Student: The target is a DUF11 domain-containing protein from Deinococcus: MARARVVRAFYLESRNAWAVEIDDLEGIVRAGQQATFTVAADNIGPYLILGVEFSDHLPERTSTVALMVQASRKRGLDRFIGGTVETTDPL

The starting nanobody is: EVQLVESGGGLVQAGGSLRLSCAASGFTRSIIAAYWYRQAPGKEREWVAAIFSSGNTYYADSVKGRFTISRDNSKNTVYLQMNSLKPEDTAVYYCNVIAENSRGDVRMYWGQGTQVTVSS

In silico complex, binder last:
């Protein structure tokens, strides 16, 4: 289980998934967890986490990792930038 | 619980050198990426250097050519060699590590900070 802040989110056509960069990670993240996103009073999910990925991306203020999130482009995860993601283990 | 411990800070004259270390005793996770940040009084924390599991290193413009980040995989230790120190390098330096275990669990760790003071 984990909680983190959403820093960036962009849809990857070739992966049919969102890359969601997070910081301020509390707890652990891993493939197979489910992600729920919250910004203000808005809430969406859960979505399957396909993987946790890392690129040589230079941080602006703090370190990030990327969650590969199984959701369609129309779910608009980029509107949750500045919000939170919570992850839960599957049964 | 594993906690990162920074060391190697102190008081040094301008032009001098210091080597910071960031280590975790009992650390069984693989380091994916390690970072050094610094925070001067009254300022926001800023990124200084990064090293990735690829071996690639990156530096903030203000420290390029003077600072070198490195790691010793056998000790799960990250270093910051600071040369040609300037008074504007005065700050608390923080280590930040992203690590993964064999099950693919990813966590972030922060150190408590070590003070670097550069006098003119």
């Amino acid at each position: 289980m984990a909680r983190a802040r959403v820093v960036r989110a962009f849809y990857l056509e070739s992966r049919n998934a969102w890359a969601v960069e997070i910081d301020d990670l509390e707890g652990i993240v891993r493939a197979g967890q489910q992600a729920t996103f919250t910004v203000a009073a808005d809430n969406i999910g859960p979505y399957l986490i396909l993987g946790v990925e890392f690129s040589d991306h230079l941080p602006e203020r703090t370190s990030t990792v990327a969650l590969m999130v199984q959701a369609s482009r129309k779910r608009g995860l980029d509107r949750f930038i500045g919000g939170t993601v919570e992850t839960t283990d599957p049964l | 619980e594993v906690q990162l411990v920074e060391s190697g800070g102190g008081l040094v004259q301008a032009g001098g050198s210091l080597r910071l270390s960031c280590a975790a005793s009992g650390f069984t996770r693989s380091i994916i990426a390690a970072y050094w940040y610094r925070q001067a009084p009254g300022k926001e924390r800023e990124w200084v250097a990064a090293i990735f599991s690829s071996g690639n290193t990156y530096y903030a413009d203000s420290v390029k050519g003077r600072f070198t980040i490195s790691r010793d995989n056998s000790k799960n230790t990250v270093y910051l060699q600071m040369n040609s120190l300037k008074p504007e390098d005065t700050a608390v330096y923080y280590c930040n590590v992203i690590a993964e275990n064999s099950r693919g669990d990813v966590r972030m760790y922060w150190g408590q900070g070590t003070q670097v003071t550069v006098s003119s």

Where do they meet?

Tutor: All structures and binding effects here are computed, not observed. Numbering is sequential along each chain, not antibody-style. The nanobody's CDR3 lies along target residues Leu25 to Arg30, while CDR1, CDR2 and the framework cover the target between Phe54 and Ser63. Each trial modifies the reference, the best design so far, which stays unless beaten.

Student: Is I32V/Y35R likely to harm binding?

Tutor: No, it is likely beneficial and becomes the reference. In CDR1, Val32 keeps isoleucine's contact with target Phe54. Arg35 trades tyrosine's packing against target Pro59 and Ser63 for a salt bridge to target Asp23. That charge pairing may explain the gain, though neither substitution is tested alone.

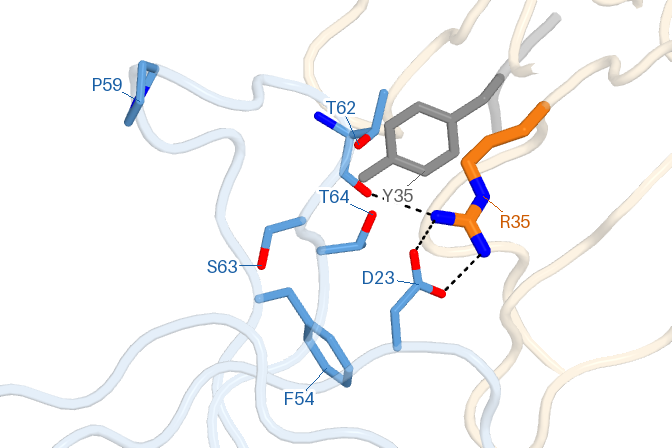
Y35R near target Asp23, Pro59 and Ser63, with the old side chain gray, the new orange and target residues blue. Here and below, any dashes link polar atoms that lie close in one sampled model; the text follows the consensus of the predictions, so the two can differ.

Student: Is E100R/G104Y a tighter or looser binder than the reference?

Tutor: Far looser, by prediction, with no reliable placement. In CDR3, Glu100 rests on target Phe54 and Gly104 grazes target Val29 and Arg30. Reversing a charge and stiffening the loop could each be disruptive.

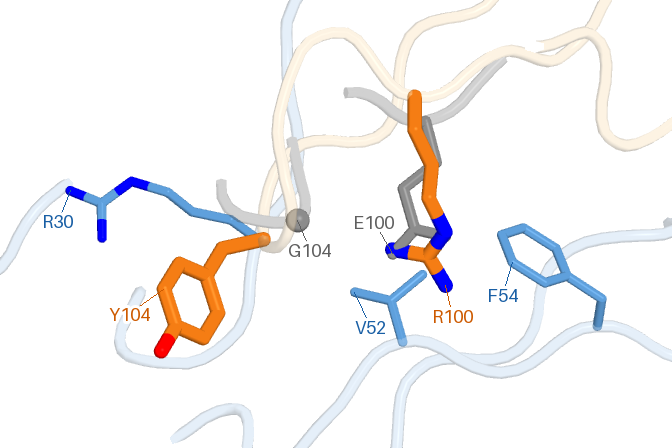
E100R/G104Y with target Arg30, Val52 and Phe54.

Student: Suppose I claim F52E/I98T binds better. Do you agree?

Tutor: No, it is predicted to bind far worse. CDR2's Phe52 lies against target Asp56 and Thr64; glutamate puts a negative charge beside that aspartate, probably repelling it. In CDR3, Thr98 loses isoleucine's packing on target Thr64 and Val65. The bridge to target Asp23 also disappears.

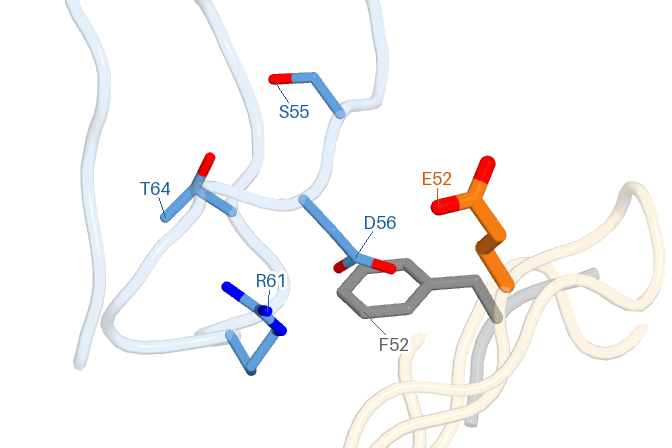
F52E with target Asp56 and Thr64.

Student: Is F52P/I98S/D105R worth pursuing?

Tutor: No, modelled binding is far worse. The nanobody shifts, putting Pro52 on target Asp78 and Ser98 on target Ile81. CDR3's Asp105 normally pairs with target Arg30, so an arginine there may help dislodge it.

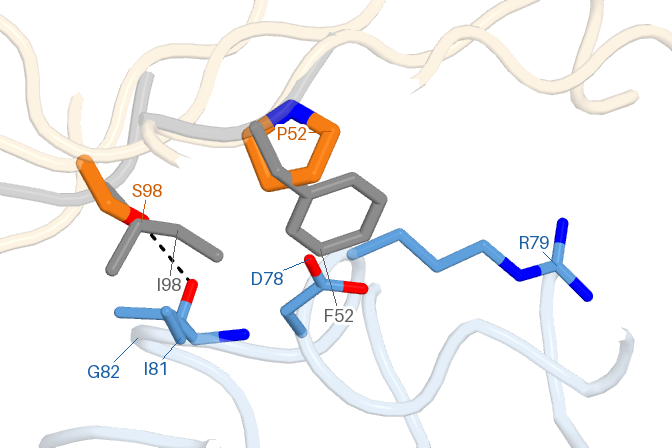
F52P/I98S near target Asp78 and Ile81, with the old binder laid onto the new pose.

Student: Does I98V/R107K strengthen or weaken the complex?

Tutor: Neither, in the prediction, so the reference stays. Val98 loses target Thr64 but keeps target Val65, and CDR3's Lys107 leans on target Ile28 as arginine does. Both substitutions preserve the side chain's character.

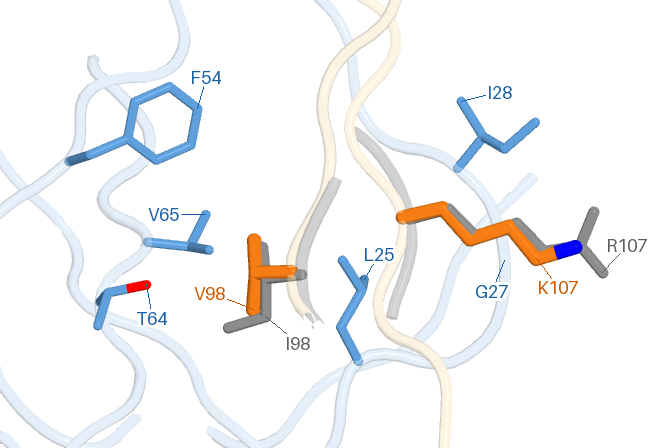
I98V/R107K with target Ile28, Thr64 and Val65.

Student: Will R29Y/F52L/M108S engage the target more strongly?

Tutor: Yes, it is expected to, and all three carry forward. CDR1's Tyr29 brushes target Ile28, where arginine has no steady contact. Leu52 keeps phenylalanine's partners, and CDR3's Ser108 keeps target Leu25 but loses target Asp24. Elsewhere, the nanobody's Tyr58 gains target Leu58 and its Ile98 gains target Phe54, so better hydrophobic packing may be responsible.

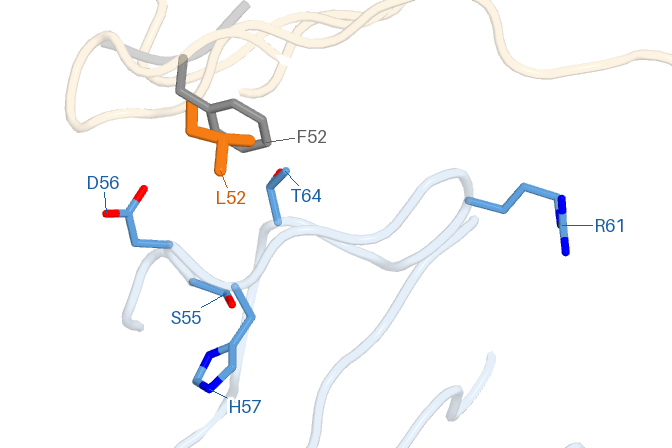
F52L with target Asp56 and Thr64.

Student: Is A33G/Y58Q/D105A likely to be harmful?

Tutor: Yes, likely very harmful; no dependable pose emerges. It removes CDR1's Ala33 methyl from target Thr64, CDR2's Tyr58 ring from target Leu58, and the charge pairing with target Arg30. Their effects cannot be separated.

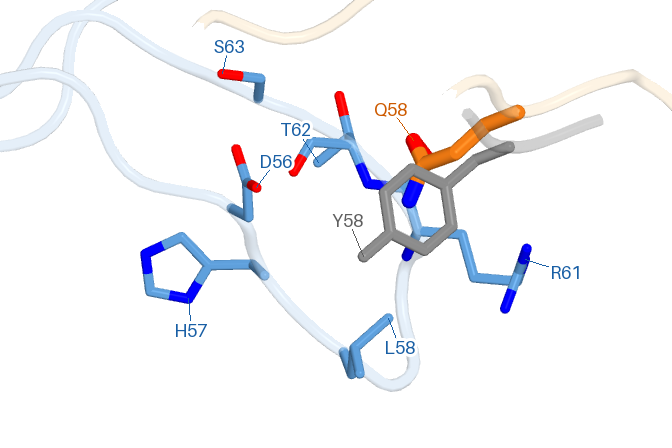
Y58Q with target Asp56, His57 and Leu58.

Student: Is Y58T/D105E tighter or looser?

Tutor: Looser, as modelled. The short Thr58 no longer holds target Leu58. Glu105 still touches target Ile28 and Arg30, but the salt bridge is gone despite the conserved charge.

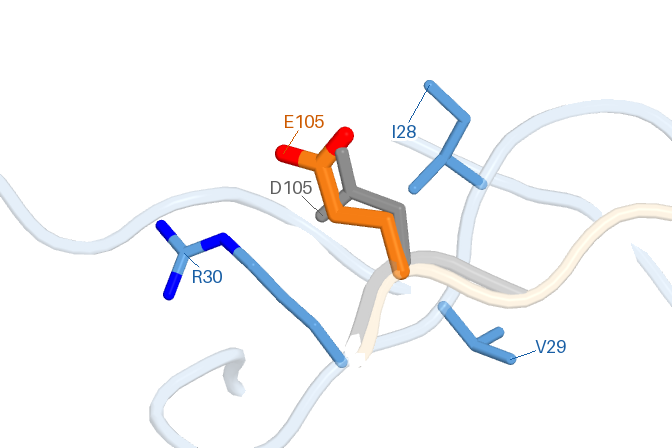
D105E with target Ile28, Val29 and Arg30.

Student: Would you agree that V32I/D105E binds better?

Tutor: No, it is computed to bind worse. Ile32 meets target Phe54 as valine does, although the nanobody's Ile98 loses that ring. Glu105 again misses the salt bridge, suggesting that its extra length spoils the geometry.

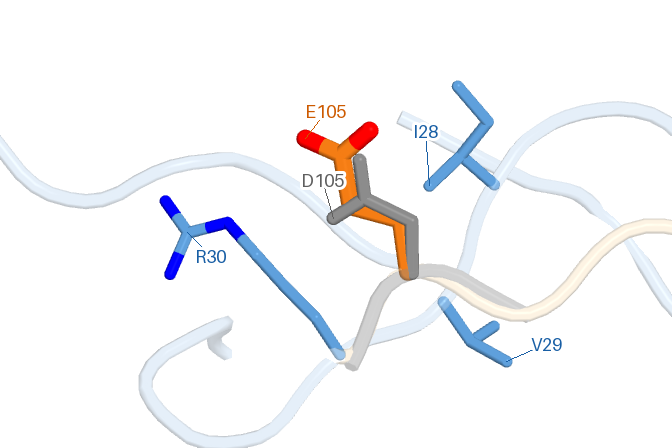
D105E beside target Ile28 and Arg30.

Student: Is Y58N/G104Q/S108G worth pursuing?

Tutor: No, predicted binding is far worse. Asn58 loses target Leu58, Gly108 only skims target Leu25, and Gln104 adds no contact over glycine. Lost packing is a plausible cause.

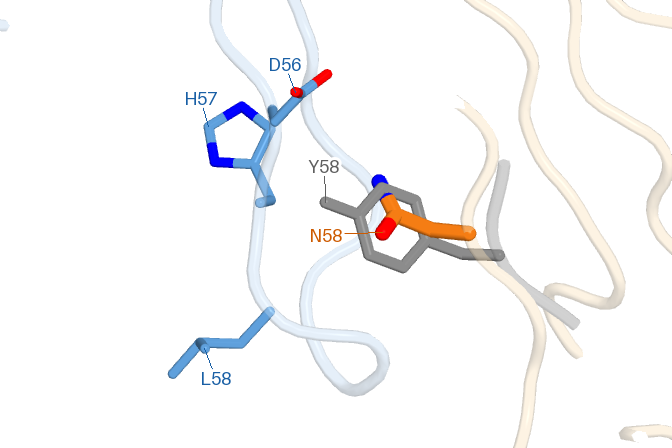
Y58N with target Asp56, His57 and Leu58.

Student: Does Y58W/G104F/D105E strengthen or weaken the complex?

Tutor: It is predicted to weaken it. Trp58 lies on target Asp56 and His57 instead of Leu58, Phe104 gains nothing for its bulk, and Glu105 again lacks the bridge to target Arg30.

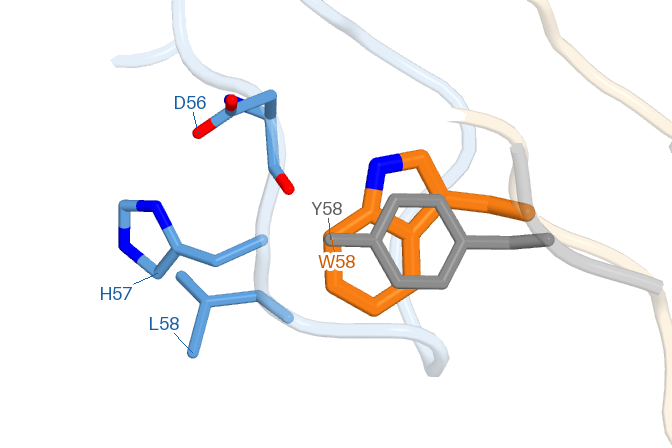
Y58W with target Asp56, His57 and Leu58.

Student: Will L52H/N56T engage more strongly?

Tutor: No, less strongly in the model. His52 keeps leucine's contacts and adds a hydrogen bond to the backbone of target Ser55. CDR2's Thr56, like asparagine, only grazes target Asp56. However, the nanobody's Ile98 loses target Phe54 and Val65, which may outweigh the new bond.

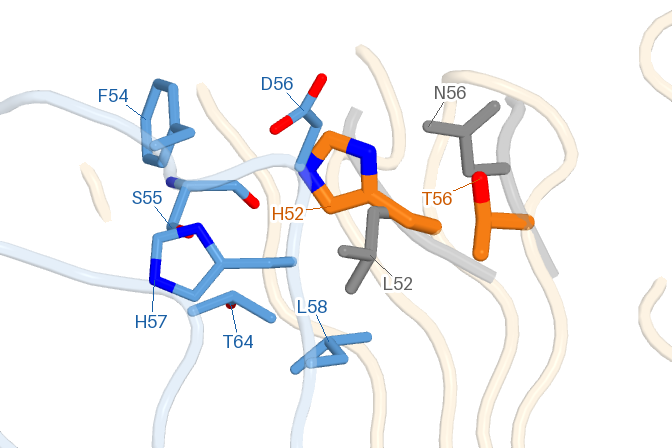
L52H/N56T with target Ser55, Asp56 and Thr64.

Student: Is S53G/R107Y likely to hurt binding?

Tutor: Yes, likely by a lot. CDR2's Gly53 gives up serine's light touch on target Phe54, and the nanobody's Ile98 loses that ring too. Tyr107 still meets target Ile28. These modest changes do not explain so large a drop.

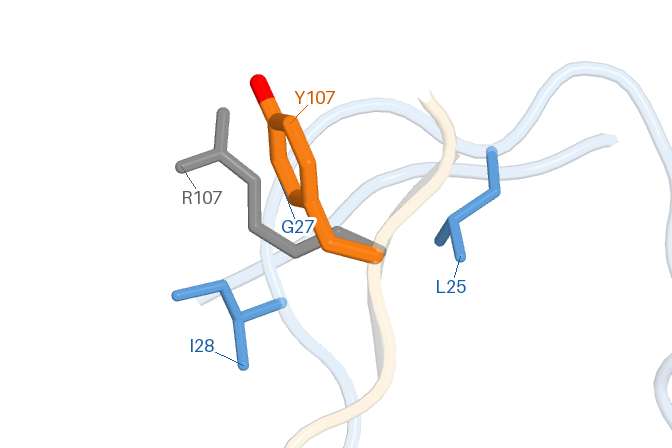
R107Y with target Leu25, Gly27 and Ile28.

Student: Is R35Y/S108Q tighter or looser?

Tutor: Predicted to be looser. Tyr35 packs against target Thr62 and hydrogen-bonds to the backbone of target Ser63, but forfeits the bridge to target Asp23. Gln108 has little hold on target Leu25, and the nanobody's Ala33 and Leu52 leave target Thr64. New CDR2 contacts apparently fail to compensate.

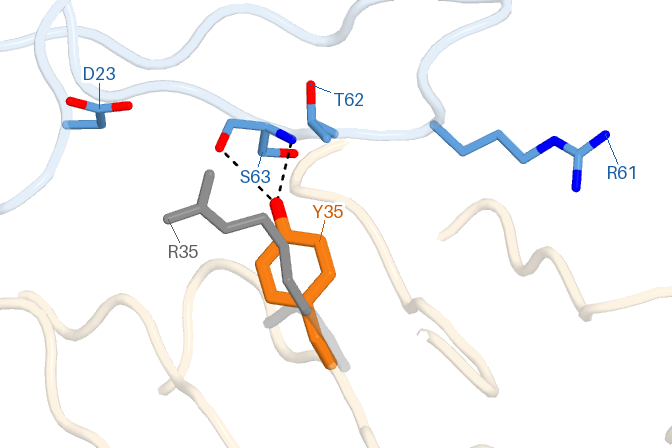
R35Y with target Asp23, Thr62 and Ser63.

Student: Say I claim Y29K/S53A is the better binder.

Tutor: I disagree; it is expected to bind worse. Lys29 and Ala53 lose faint contacts with target Ile28 and Phe54, respectively. The nanobody's Ile98 again parts from target Phe54, which may matter more.

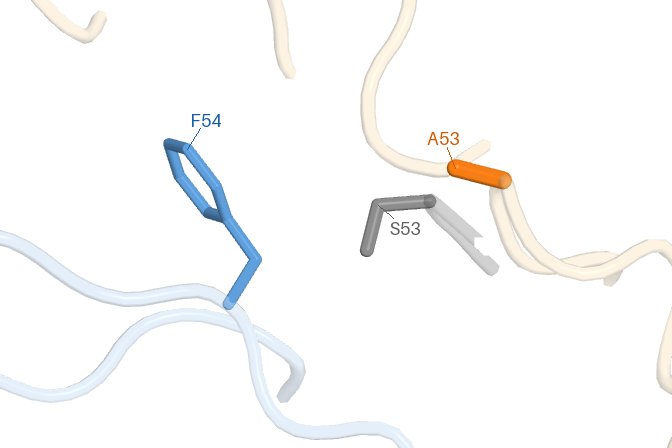
S53A with target Phe54.

Student: Is A33V/S108E worth pursuing?

Tutor: No, computed binding is worse. Val33 makes less contact with target Thr64 than alanine does. Glu108 hydrogen-bonds to the backbone of target Leu25, but adds negative charge near the target's Asp23 and Asp24, perhaps unfavorably. The nanobody's Arg35 bridge and Ile98 contact with target Phe54 both vanish.

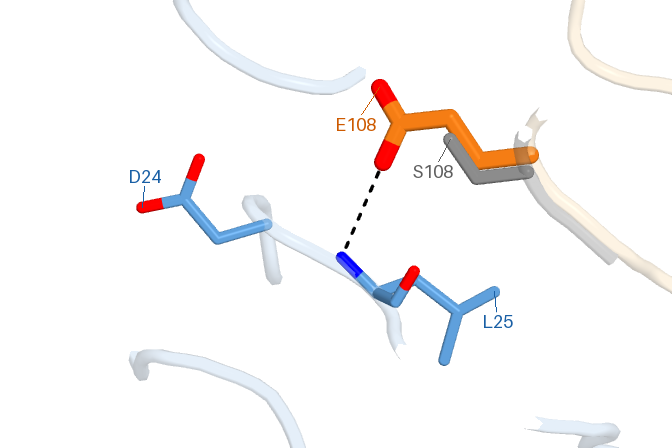
S108E with target Asp24 and Leu25.

Student: Does I98T/S108F strengthen or weaken the complex?

Tutor: It strengthens the predicted complex and becomes the reference. Thr98 keeps target Phe54 and trades target Val65 for a hydrogen bond to target Thr64. Phe108 extends beyond target Leu25 to Asp23 and Val65, perhaps covering what threonine vacates. I98T fares badly alongside F52E, so its value may depend on its partners.

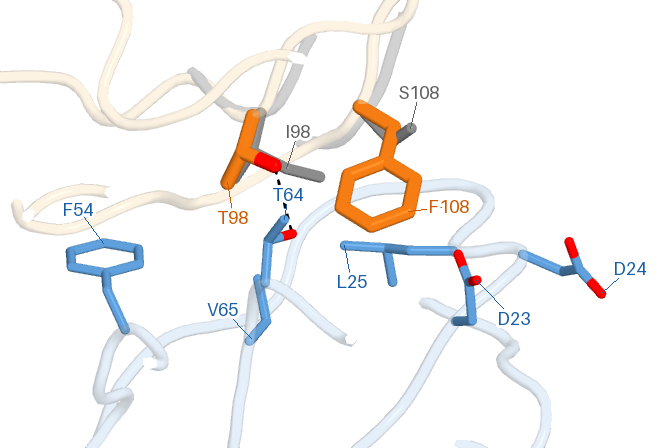
I98T/S108F with target Asp23, Leu25, Phe54, Thr64 and Val65.

Student: Which design is best overall?

Tutor: That one, with a confidently modelled interface and far better predicted binding than the start. It carries R29Y/I32V/Y35R/F52L/I98T/M108F: EVQLVESGGGLVQAGGSLRLSCAASGFTYSIVAARWYRQAPGKEREWVAAILSSGNTYYADSVKGRFTISRDNSKNTVYLQMNSLKPEDTAVYYCNVTAENSRGDVRFYWGQGTQVTVSS

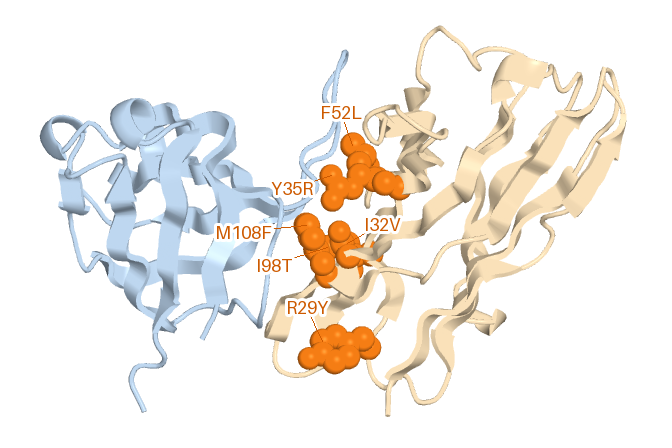
The final complex, with the target pale blue, the binder pale orange and side chains that differ from the start as orange spheres.

Student: What does this target want from a binder?

Tutor: Substitutions come in groups, so individual preferences are inferences. The predictions favor two salt bridges: nanobody Arg35 to target Asp23, and nanobody Asp105 to target Arg30. They also favor hydrophobic packing, with nanobody Val32 on target Phe54, Tyr58 on target Leu58, and Phe108 on target Leu25 and Val65. On the nanobody, Thr98 suits that combination by touching target Phe54 and bonding to target Thr64, leucine suits position 52, and the unchanged Val106 pairs its backbone with target Val29.

The predictions disfavor acidic side chains at nanobody positions 52 and 108, both near target aspartates. Every tested variant replacing the nanobody's Ala33, Ser53, Tyr58, Gly104 or Asp105 also fares worse, even when glutamate preserves the charge at 105.